# Side-chain swaps in a minibinder against a Clostridium ASCH domain-containing protein

The target was an ASCH domain-containing protein from Clostridium.

Target sequence: MLHEMKLRSEEFSSVKYNNKIMEVRLNDEKRRKINVGDKIIFYRLPELTESVLVKVKRIYKFLTFKELYDRFPSSYFGYGNLDIYQILNKIYSIYSPRQEKEKGVVAIMFQVEKYK

Starting binder sequence: MSKKELEYESLYAMNDAIKLSAEMAADGNEEAAEILREVRENGSKMSREELESYRERAQDLYGGL

Predicted complex (target, then binder):
């Protein structure tokens, strides 16, 4: 199945140039429809003219972002030297702690198939 | 969840929808501009579920990490 998702320009560049292989979201209704073996097309914000096609390799679910970011090296997310609190500050600028509690969180590990 | 807590959650959802949409609208995102307009114009009349839906749309447009 093919899913469409958007990436901020910085995160898109990390997929392309910094070996980002894991995307983090709330485990919301849209994410719960994604299965291992599915494909995702990531569009680069804001123009949505660049894209990258990836295959879903693994899906990891956690209760909190902290548990998720504790489990994997920061390099999986495309970060070099950010500590966990800097990463948590970034993700909580997007999602609220209440959303985290109600939905849980997901890490989607992927492999790039095609750049466009 | 108490009635007061639900009212705060409506305000949080509205604020998040506006904050994220405003940033993206400033970058030229037309759907974000639509979300921003709808929530600014009608947010006081929206249910908590509607505001949460707008927040989630804005978050989906904004992207994760």
């Amino acid at each position: 199945m093919l899913h469409e998702m958007k990436l901020r320009s910085e995160e898109f560049s990390s997929v392309k140039y910094n070996n980002k292989i894991m995307e983090v979201r709330l485990n919301d209704e849209k994410r719960r429809k994604i299965n291992v073996g599915d494909k995702i097309i990531f569009y680069r914000l804001p123009e949505l003219t660049e894209s990258v096609l990836v295959k879903v390799k693994r899906i990891y679910k956690f209760l909190t972002f902290k548990e998720l970011y504790d489990r994997f090296p920061s390099s999986y997310f495309g970060y070099g030297n950010l500590d966990i609190y800097q990463i948590l500050n970034k993700i909580y600028s997007i999602y609220s702690p209440r959303q985290e509690k109600e939905k849980g969180v997901v890490a989607i590990m992927f492999q790039v198939e095609k750049y466009k | 969840m108490s009635k007061k807590e639900l009212e705060y959650e409506s305000l949080y959802a509205m604020n998040d929808a506006i904050k994220l949409s405003a940033e993206m609208a400033a970058d030229g995102n037309e759907e974000a501009a639509e979300i921003l307009r709808e929530v600014r114009e009608n947010g006081s009349k929206m249910s908590r579920e509607e505001l949460e839906s707008y927040r989630e749309r804005a978050q989906d447009l904004y992207g994760g990490l």

All structures and binding effects described here were predicted by computation rather than measured in a laboratory.

## Step 1: Lys19→Tyr, Tyr62→Val and Leu65→Phe

Together, the binder swaps Lys19→Tyr, Tyr62→Val and Leu65→Phe were predicted to impair binding. In helix 1, Tyr19 lost the hydrogen bond that lysine had made to the backbone of target Ser93. In helix 3, Val62 still rested against target Ile94 but met Arg8 through a backbone hydrogen bond instead of packing. At the C-terminus, Phe65 traded packing with target Glu11 and Ile94 for Tyr79 and Ile87. No single swap could be blamed, and the starting design remained the parent sequence.

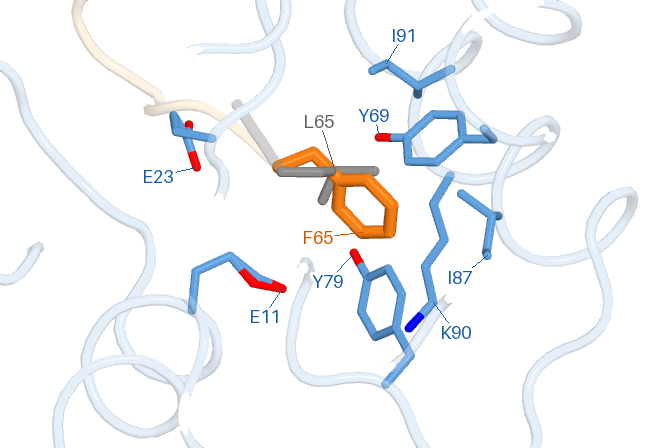
Leu65→Phe near target Tyr79, Ile87, Lys90 and Ile91, with the old side chain gray, the new one orange and target residues blue. Throughout, dashed lines are the polar contacts of just the one model drawn; the text follows the consensus of the predictions, so the two can differ.

## Step 2: Tyr62→Phe, Gly63→Trp and Gly64→Trp

The variant with Tyr62→Phe, Gly63→Trp and Gly64→Trp ranked far worse. In the parent's C-terminal loop, Gly63 had grazed target Lys6, Arg25 and Ile94, and the Gly64 backbone had hydrogen-bonded to target Glu23. The variant could not be placed reliably on the target. Its indole rings may have been too bulky for so close an approach, although the loss of the Tyr62 hydroxyl could also have contributed.

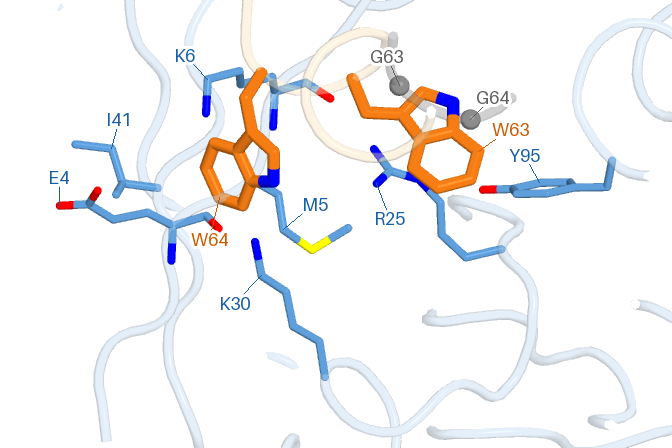
Gly63→Trp and Gly64→Trp laid onto the parent's pose, near target Lys6, Arg25, Lys30 and Tyr95.

## Step 3: Leu61→Val

Leu61→Val, in helix 3, was predicted to improve binding and was carried forward. Both side chains packed against target Lys6, so the local contact did not explain the gain. Elsewhere, binder Met24 settled against target Leu45 and Pro46, and binder Asn29 hydrogen-bonded to the Pro46 backbone, while binder Gly64 lost its bond to target Glu23.

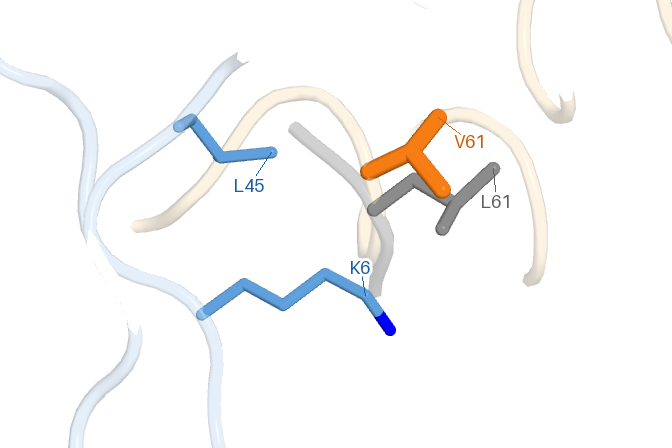
Leu61→Val beside target Lys6 and Leu45.

## Step 4: Asp16→Asn, Asn29→Thr and Arg48→Tyr

The combination of Asp16→Asn, Asn29→Thr and Arg48→Tyr was predicted to boost binding, and all three entered the parent sequence. Asp16, in helix 1, had made no persistent contact, whereas Asn16 hydrogen-bonded to the backbone of target Ile94. An amide can donate a hydrogen bond to a backbone carbonyl, which a carboxylate cannot.

Loop residue Thr29 gave up asparagine's hydrogen bond and packing with target Pro46, and Tyr48 in helix 3 only brushed target Arg98. Binder Tyr12 and Leu20 gained packing against target Ser96 and Ile94, respectively, and binder Glu23 formed a salt bridge with target Arg8. Asn16 offered a plausible explanation, but its effect was not isolated.

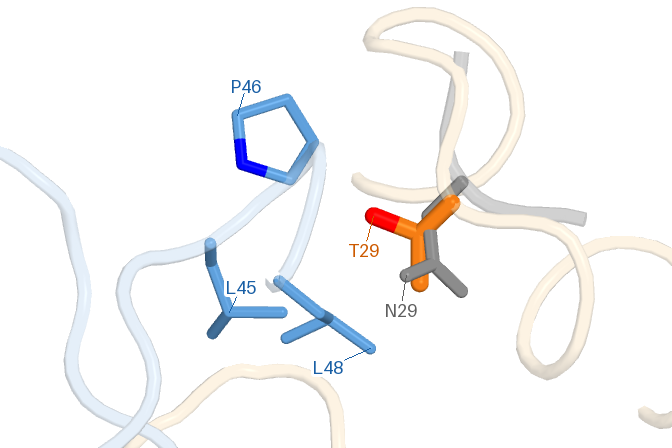
Asn29→Thr beside target Leu45, Pro46 and Leu48.

## Step 5: Gly63→Ala

Gly63→Ala was predicted to be strongly deleterious. The glycine backbone had hydrogen-bonded to target Arg25. With alanine the binder adopted a different pose, in which this residue bonded through its backbone to target Arg31 and leaned on Tyr95. The original arrangement apparently could not easily accommodate even a methyl group.

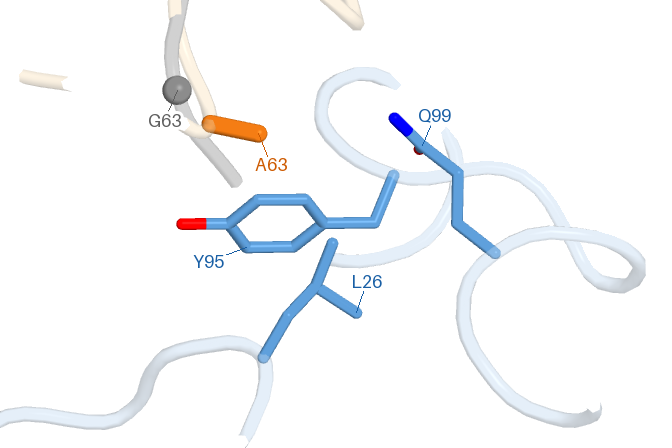
Gly63→Ala near target Leu26, Tyr95 and Gln99, with the parent binder laid onto the new pose.

## Step 6: Met1→Ala

At the binder's N-terminus, Met1→Ala was predicted to diminish binding. Methionine had lain against target Arg98, while alanine made no lasting contact, probably because it was too short. Hydrogen bonds from binder Asn16 to target Ile94 and from binder Gly63 to target Arg25 also disappeared.

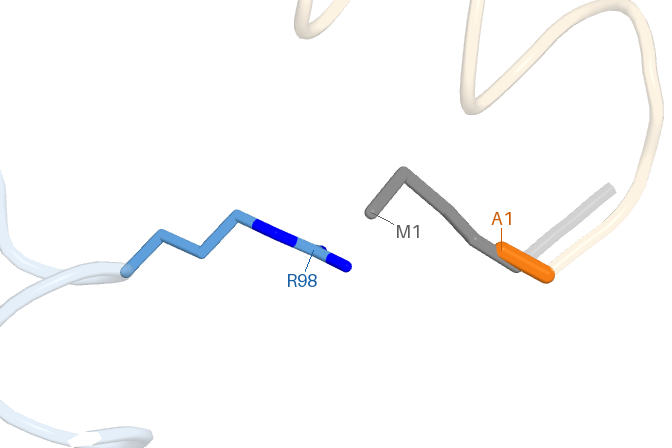
Met1→Ala beside target Arg98.

## Step 7: Glu52→Pro

With Glu52→Pro, the design ranked far worse. Glu52 had only skimmed target Gln99 and Lys103, so little direct contact was at stake. Proline, however, lacks the backbone NH that a helix needs, and it probably disturbed helix 3. Consistent with this, binder Glu56, one turn along, lost its salt bridge to target Lys103.

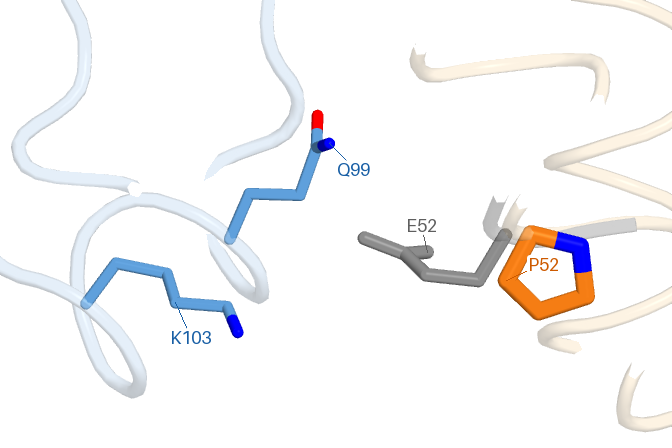
Glu52→Pro near target Gln99 and Lys103.

## Step 8: Leu65→Gln

Leu65→Gln was predicted to impair binding. Leucine had packed against target Lys90 and Ile91. Glutamine packed against Ile91 and Ile94, hydrogen-bonded to target Tyr79, and made backbone bonds to target Lys20, Glu23 and Val24. These polar contacts seemingly did not repay the cost of placing an amide in largely nonpolar surroundings.

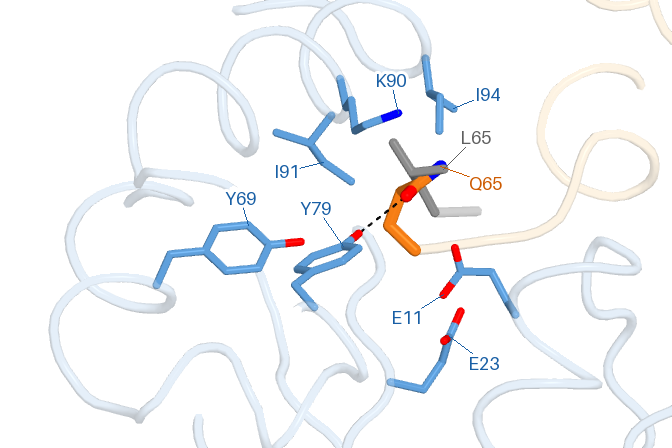
Leu65→Gln among target Tyr79, Lys90, Ile91 and Ile94.

## Step 9: Gly63→Val

Gly63→Val was predicted to diminish binding sharply. Valine kept the backbone bond to target Arg25 and added packing with Arg8 and Ile94, but the binder shifted. Binder Asn16 moved its hydrogen bond from target Ile94 to Ser93, and binder Leu20 and Met24 came away from target Ile94 and Leu45, respectively. As with alanine, making room for a side chain appeared to displace the binder.

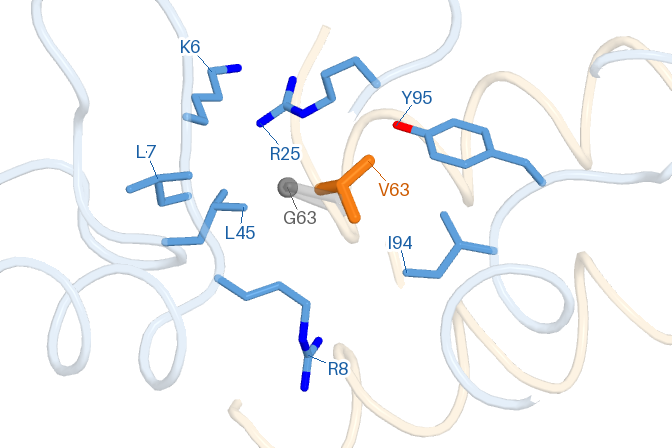
Gly63→Val among target Lys6, Arg8, Arg25 and Ile94.

## Step 10: Gln59→Ile

The helix 3 swap Gln59→Ile ranked far worse than the parent sequence. Glutamine had hydrogen-bonded to target Gln99 and the backbone of Ile94 while resting against Tyr95. No dependable pose emerged for the variant. An isoleucine side chain cannot form hydrogen bonds, which suggested that the amide was an important anchor.

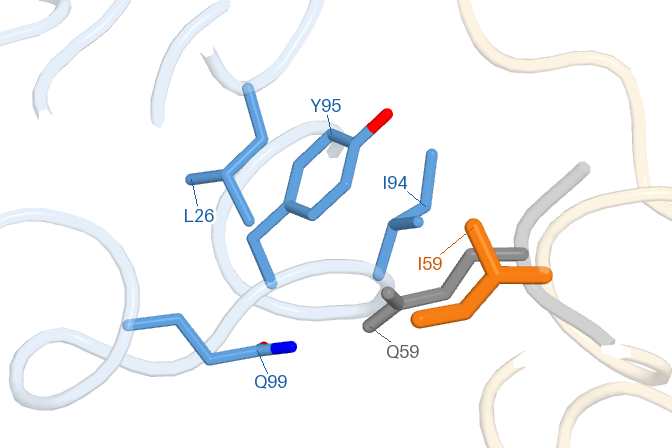
Gln59→Ile near target Leu26, Ile94, Tyr95 and Gln99.

## Step 11: Val61→Leu

Val61→Leu was predicted to be beneficial, and the variant became the parent sequence. Leucine packed against target Lys6, as valine had. The binder's tail gained backbone hydrogen bonds from Gly64 to target Arg8 and Glu23, and from Leu65 to target Lys20. Binder Gly63 lost its bond to target Arg25, and binder Glu23 and Asp60 lost salt bridges to target Arg8 and Lys6, respectively.

This swap reversed step 3, yet both directions ranked better. The preference may have depended on the swaps from step 4, and the Lys6 contact alone did not explain it.

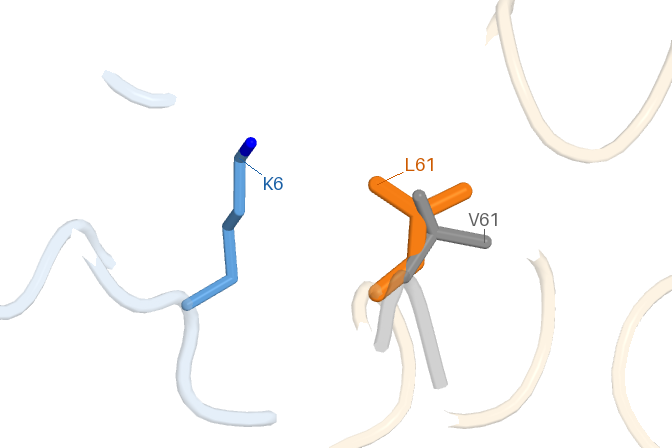
Val61→Leu beside target Lys6.

## Step 12: Glu9→Asp, Asp27→Glu and Leu61→Lys

Jointly, Glu9→Asp, Asp27→Glu and Leu61→Lys were predicted to impair binding severely. In the parent, Glu9 and Leu61 had packed against target Arg98 and Lys6, respectively, and Asp27 had lightly touched target Pro46. The variant's placement was uncertain. Repulsion between binder Lys61 and target Lys6 was one possible cause and the shorter reach of Asp9 another, but they could not be separated.

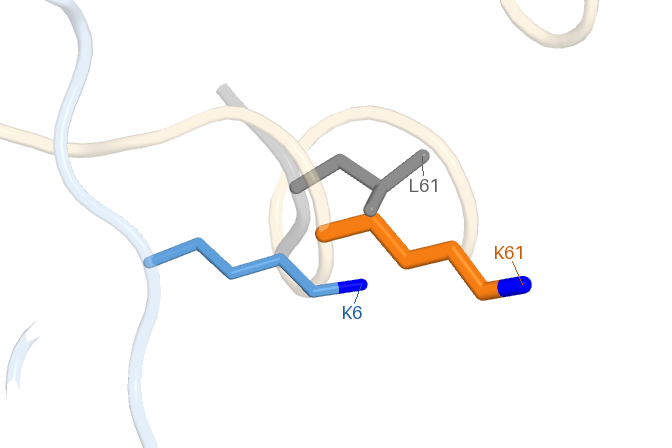
Leu61→Lys beside target Lys6.

## Step 13: Tyr62→Thr

Tyr62→Thr was predicted to be highly deleterious. Like tyrosine, threonine packed against target Arg8 and Ile94 and bonded to Arg8 through its backbone, although binder Gly64 lost its own bond to Arg8. Such similar contacts did not readily explain so large a loss. A small, β-branched residue may have covered this surface less fully than an aromatic ring, or suited the helix less well.

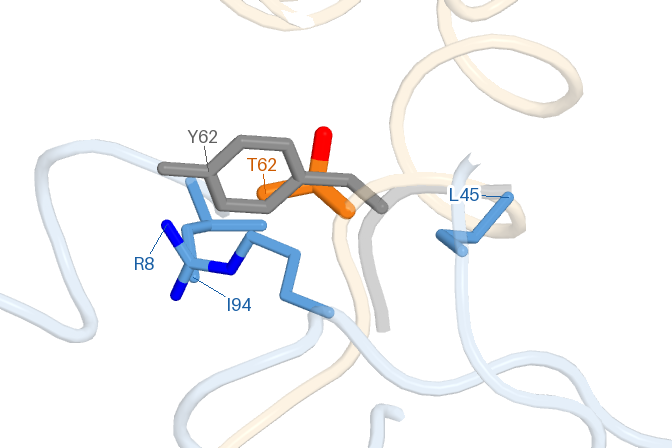
Tyr62→Thr near target Arg8, Leu45 and Ile94.

## Step 14: Gly63→Leu

The Gly63→Leu variant ranked far worse. Glycine had sat in light contact with target Lys6, Arg8, Glu23, Arg25, Ile94 and Tyr95. Leucine packed against Ile94 and Tyr95, but the pose shifted: binder Met1 and Glu9 left target Arg98, and binder Asn16 again switched from target Ile94 to Ser93. The site seemed too confined for added packing to help.

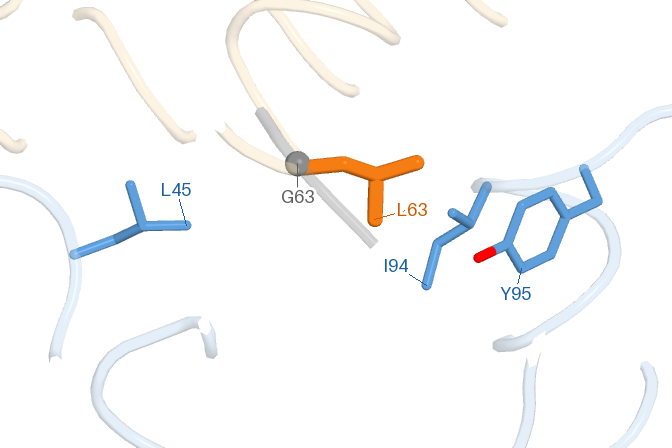
Gly63→Leu near target Leu45, Ile94 and Tyr95, with the parent binder laid onto the new pose.

## Step 15: Gly64→Leu

Gly64→Leu was predicted to diminish binding greatly. Leucine reached target Val24, Phe65, Ile91 and Tyr95, but glycine's backbone bonds to target Arg8 and Glu23 were lost. Binder Met1 and Glu9 also parted from target Arg98, and binder Asn16 lost its bond to target Ile94. Glycine probably permitted a backbone geometry worth more than the new hydrophobic contacts.

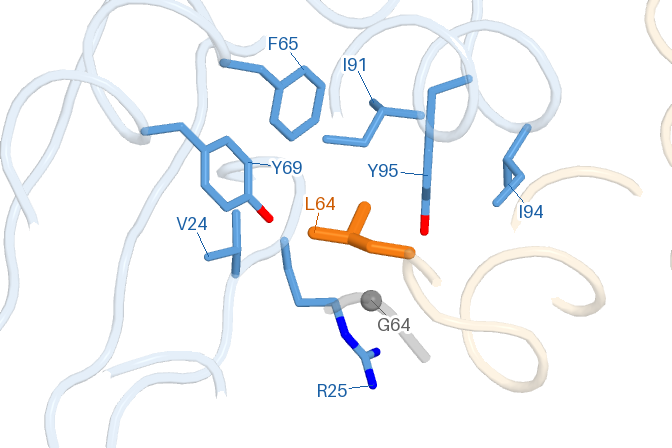
Gly64→Leu among target Val24, Phe65, Ile91 and Tyr95.

## Step 16: Asn16→Gln, Thr29→Ser and Gly63→Ala

Combining Asn16→Gln, Thr29→Ser and Gly63→Ala was predicted to be strongly deleterious. No trustworthy pose was obtained, so the fate of the bond between binder position 16 and target Ile94 was unknown. Thr29 had made only glancing contact with target Leu45 and Pro46. Gly63→Ala alone had ranked far worse in step 5 and may have been sufficient here.

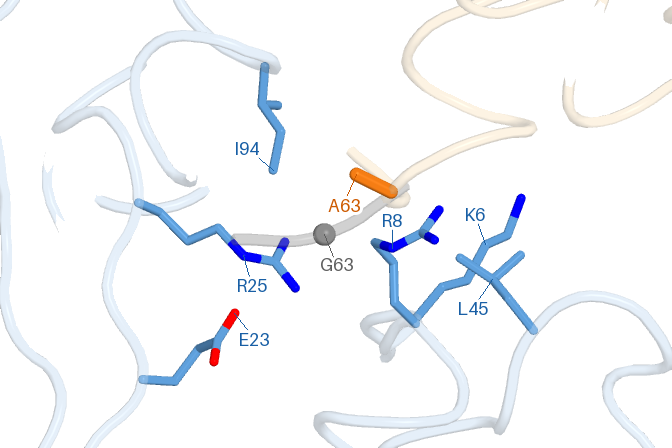
Gly63→Ala among target Lys6, Arg8, Glu23, Arg25 and Ile94.

## The resulting design: Asp16→Asn, Asn29→Thr and Arg48→Tyr

The best design was the parent sequence established in step 11. It ranked far better than the start, and its interface was predicted with confidence. Because position 61 had returned to leucine, it differed from the start only by the swaps of step 4.

Final binder sequence: MSKKELEYESLYAMNNAIKLSAEMAADGTEEAAEILREVRENGSKMSYEELESYRERAQDLYGGL

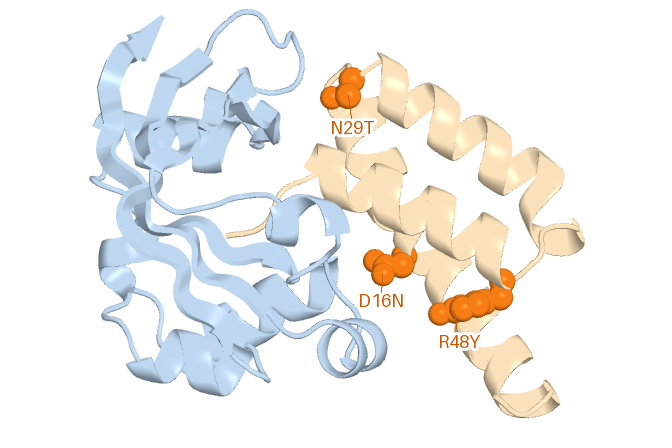
The final complex, with the target pale blue, the binder pale orange and the side chains of binder Asn16, Thr29 and Tyr48 as orange spheres.

## What the predictions favored

The modelled interface relied mainly on the end of binder helix 3 and the tail beyond it. The predictions favored glutamine at position 59, bonding to target Ile94 and Gln99, and tyrosine at 62, covering target Arg8 and Ile94. They favored glycine at both 63 and 64, where the backbone ran close to the target, and leucine at 65, against target Tyr79, Lys90 and Ile91. Position 61 accepted leucine or valine beside target Lys6. Acidic side chains at 56 and 60 paired with target Lys103 and with Lys30 and Arg31, respectively, although neither position was varied.

Nearer the binder's N-terminus, the predictions preferred methionine to alanine at position 1, against target Arg98. Binder Asn16, hydrogen-bonded to the backbone of target Ile94, was favored as a set with Thr29 and Tyr48.

The predictions disfavored every side chain tried at positions 63 and 64, even those that added packing. They also argued against proline within helix 3, isoleucine in place of the amide at 59, a small residue at 62 and polar glutamine at 65. Lysine at 61 was suspect, but it was tested only alongside other swaps.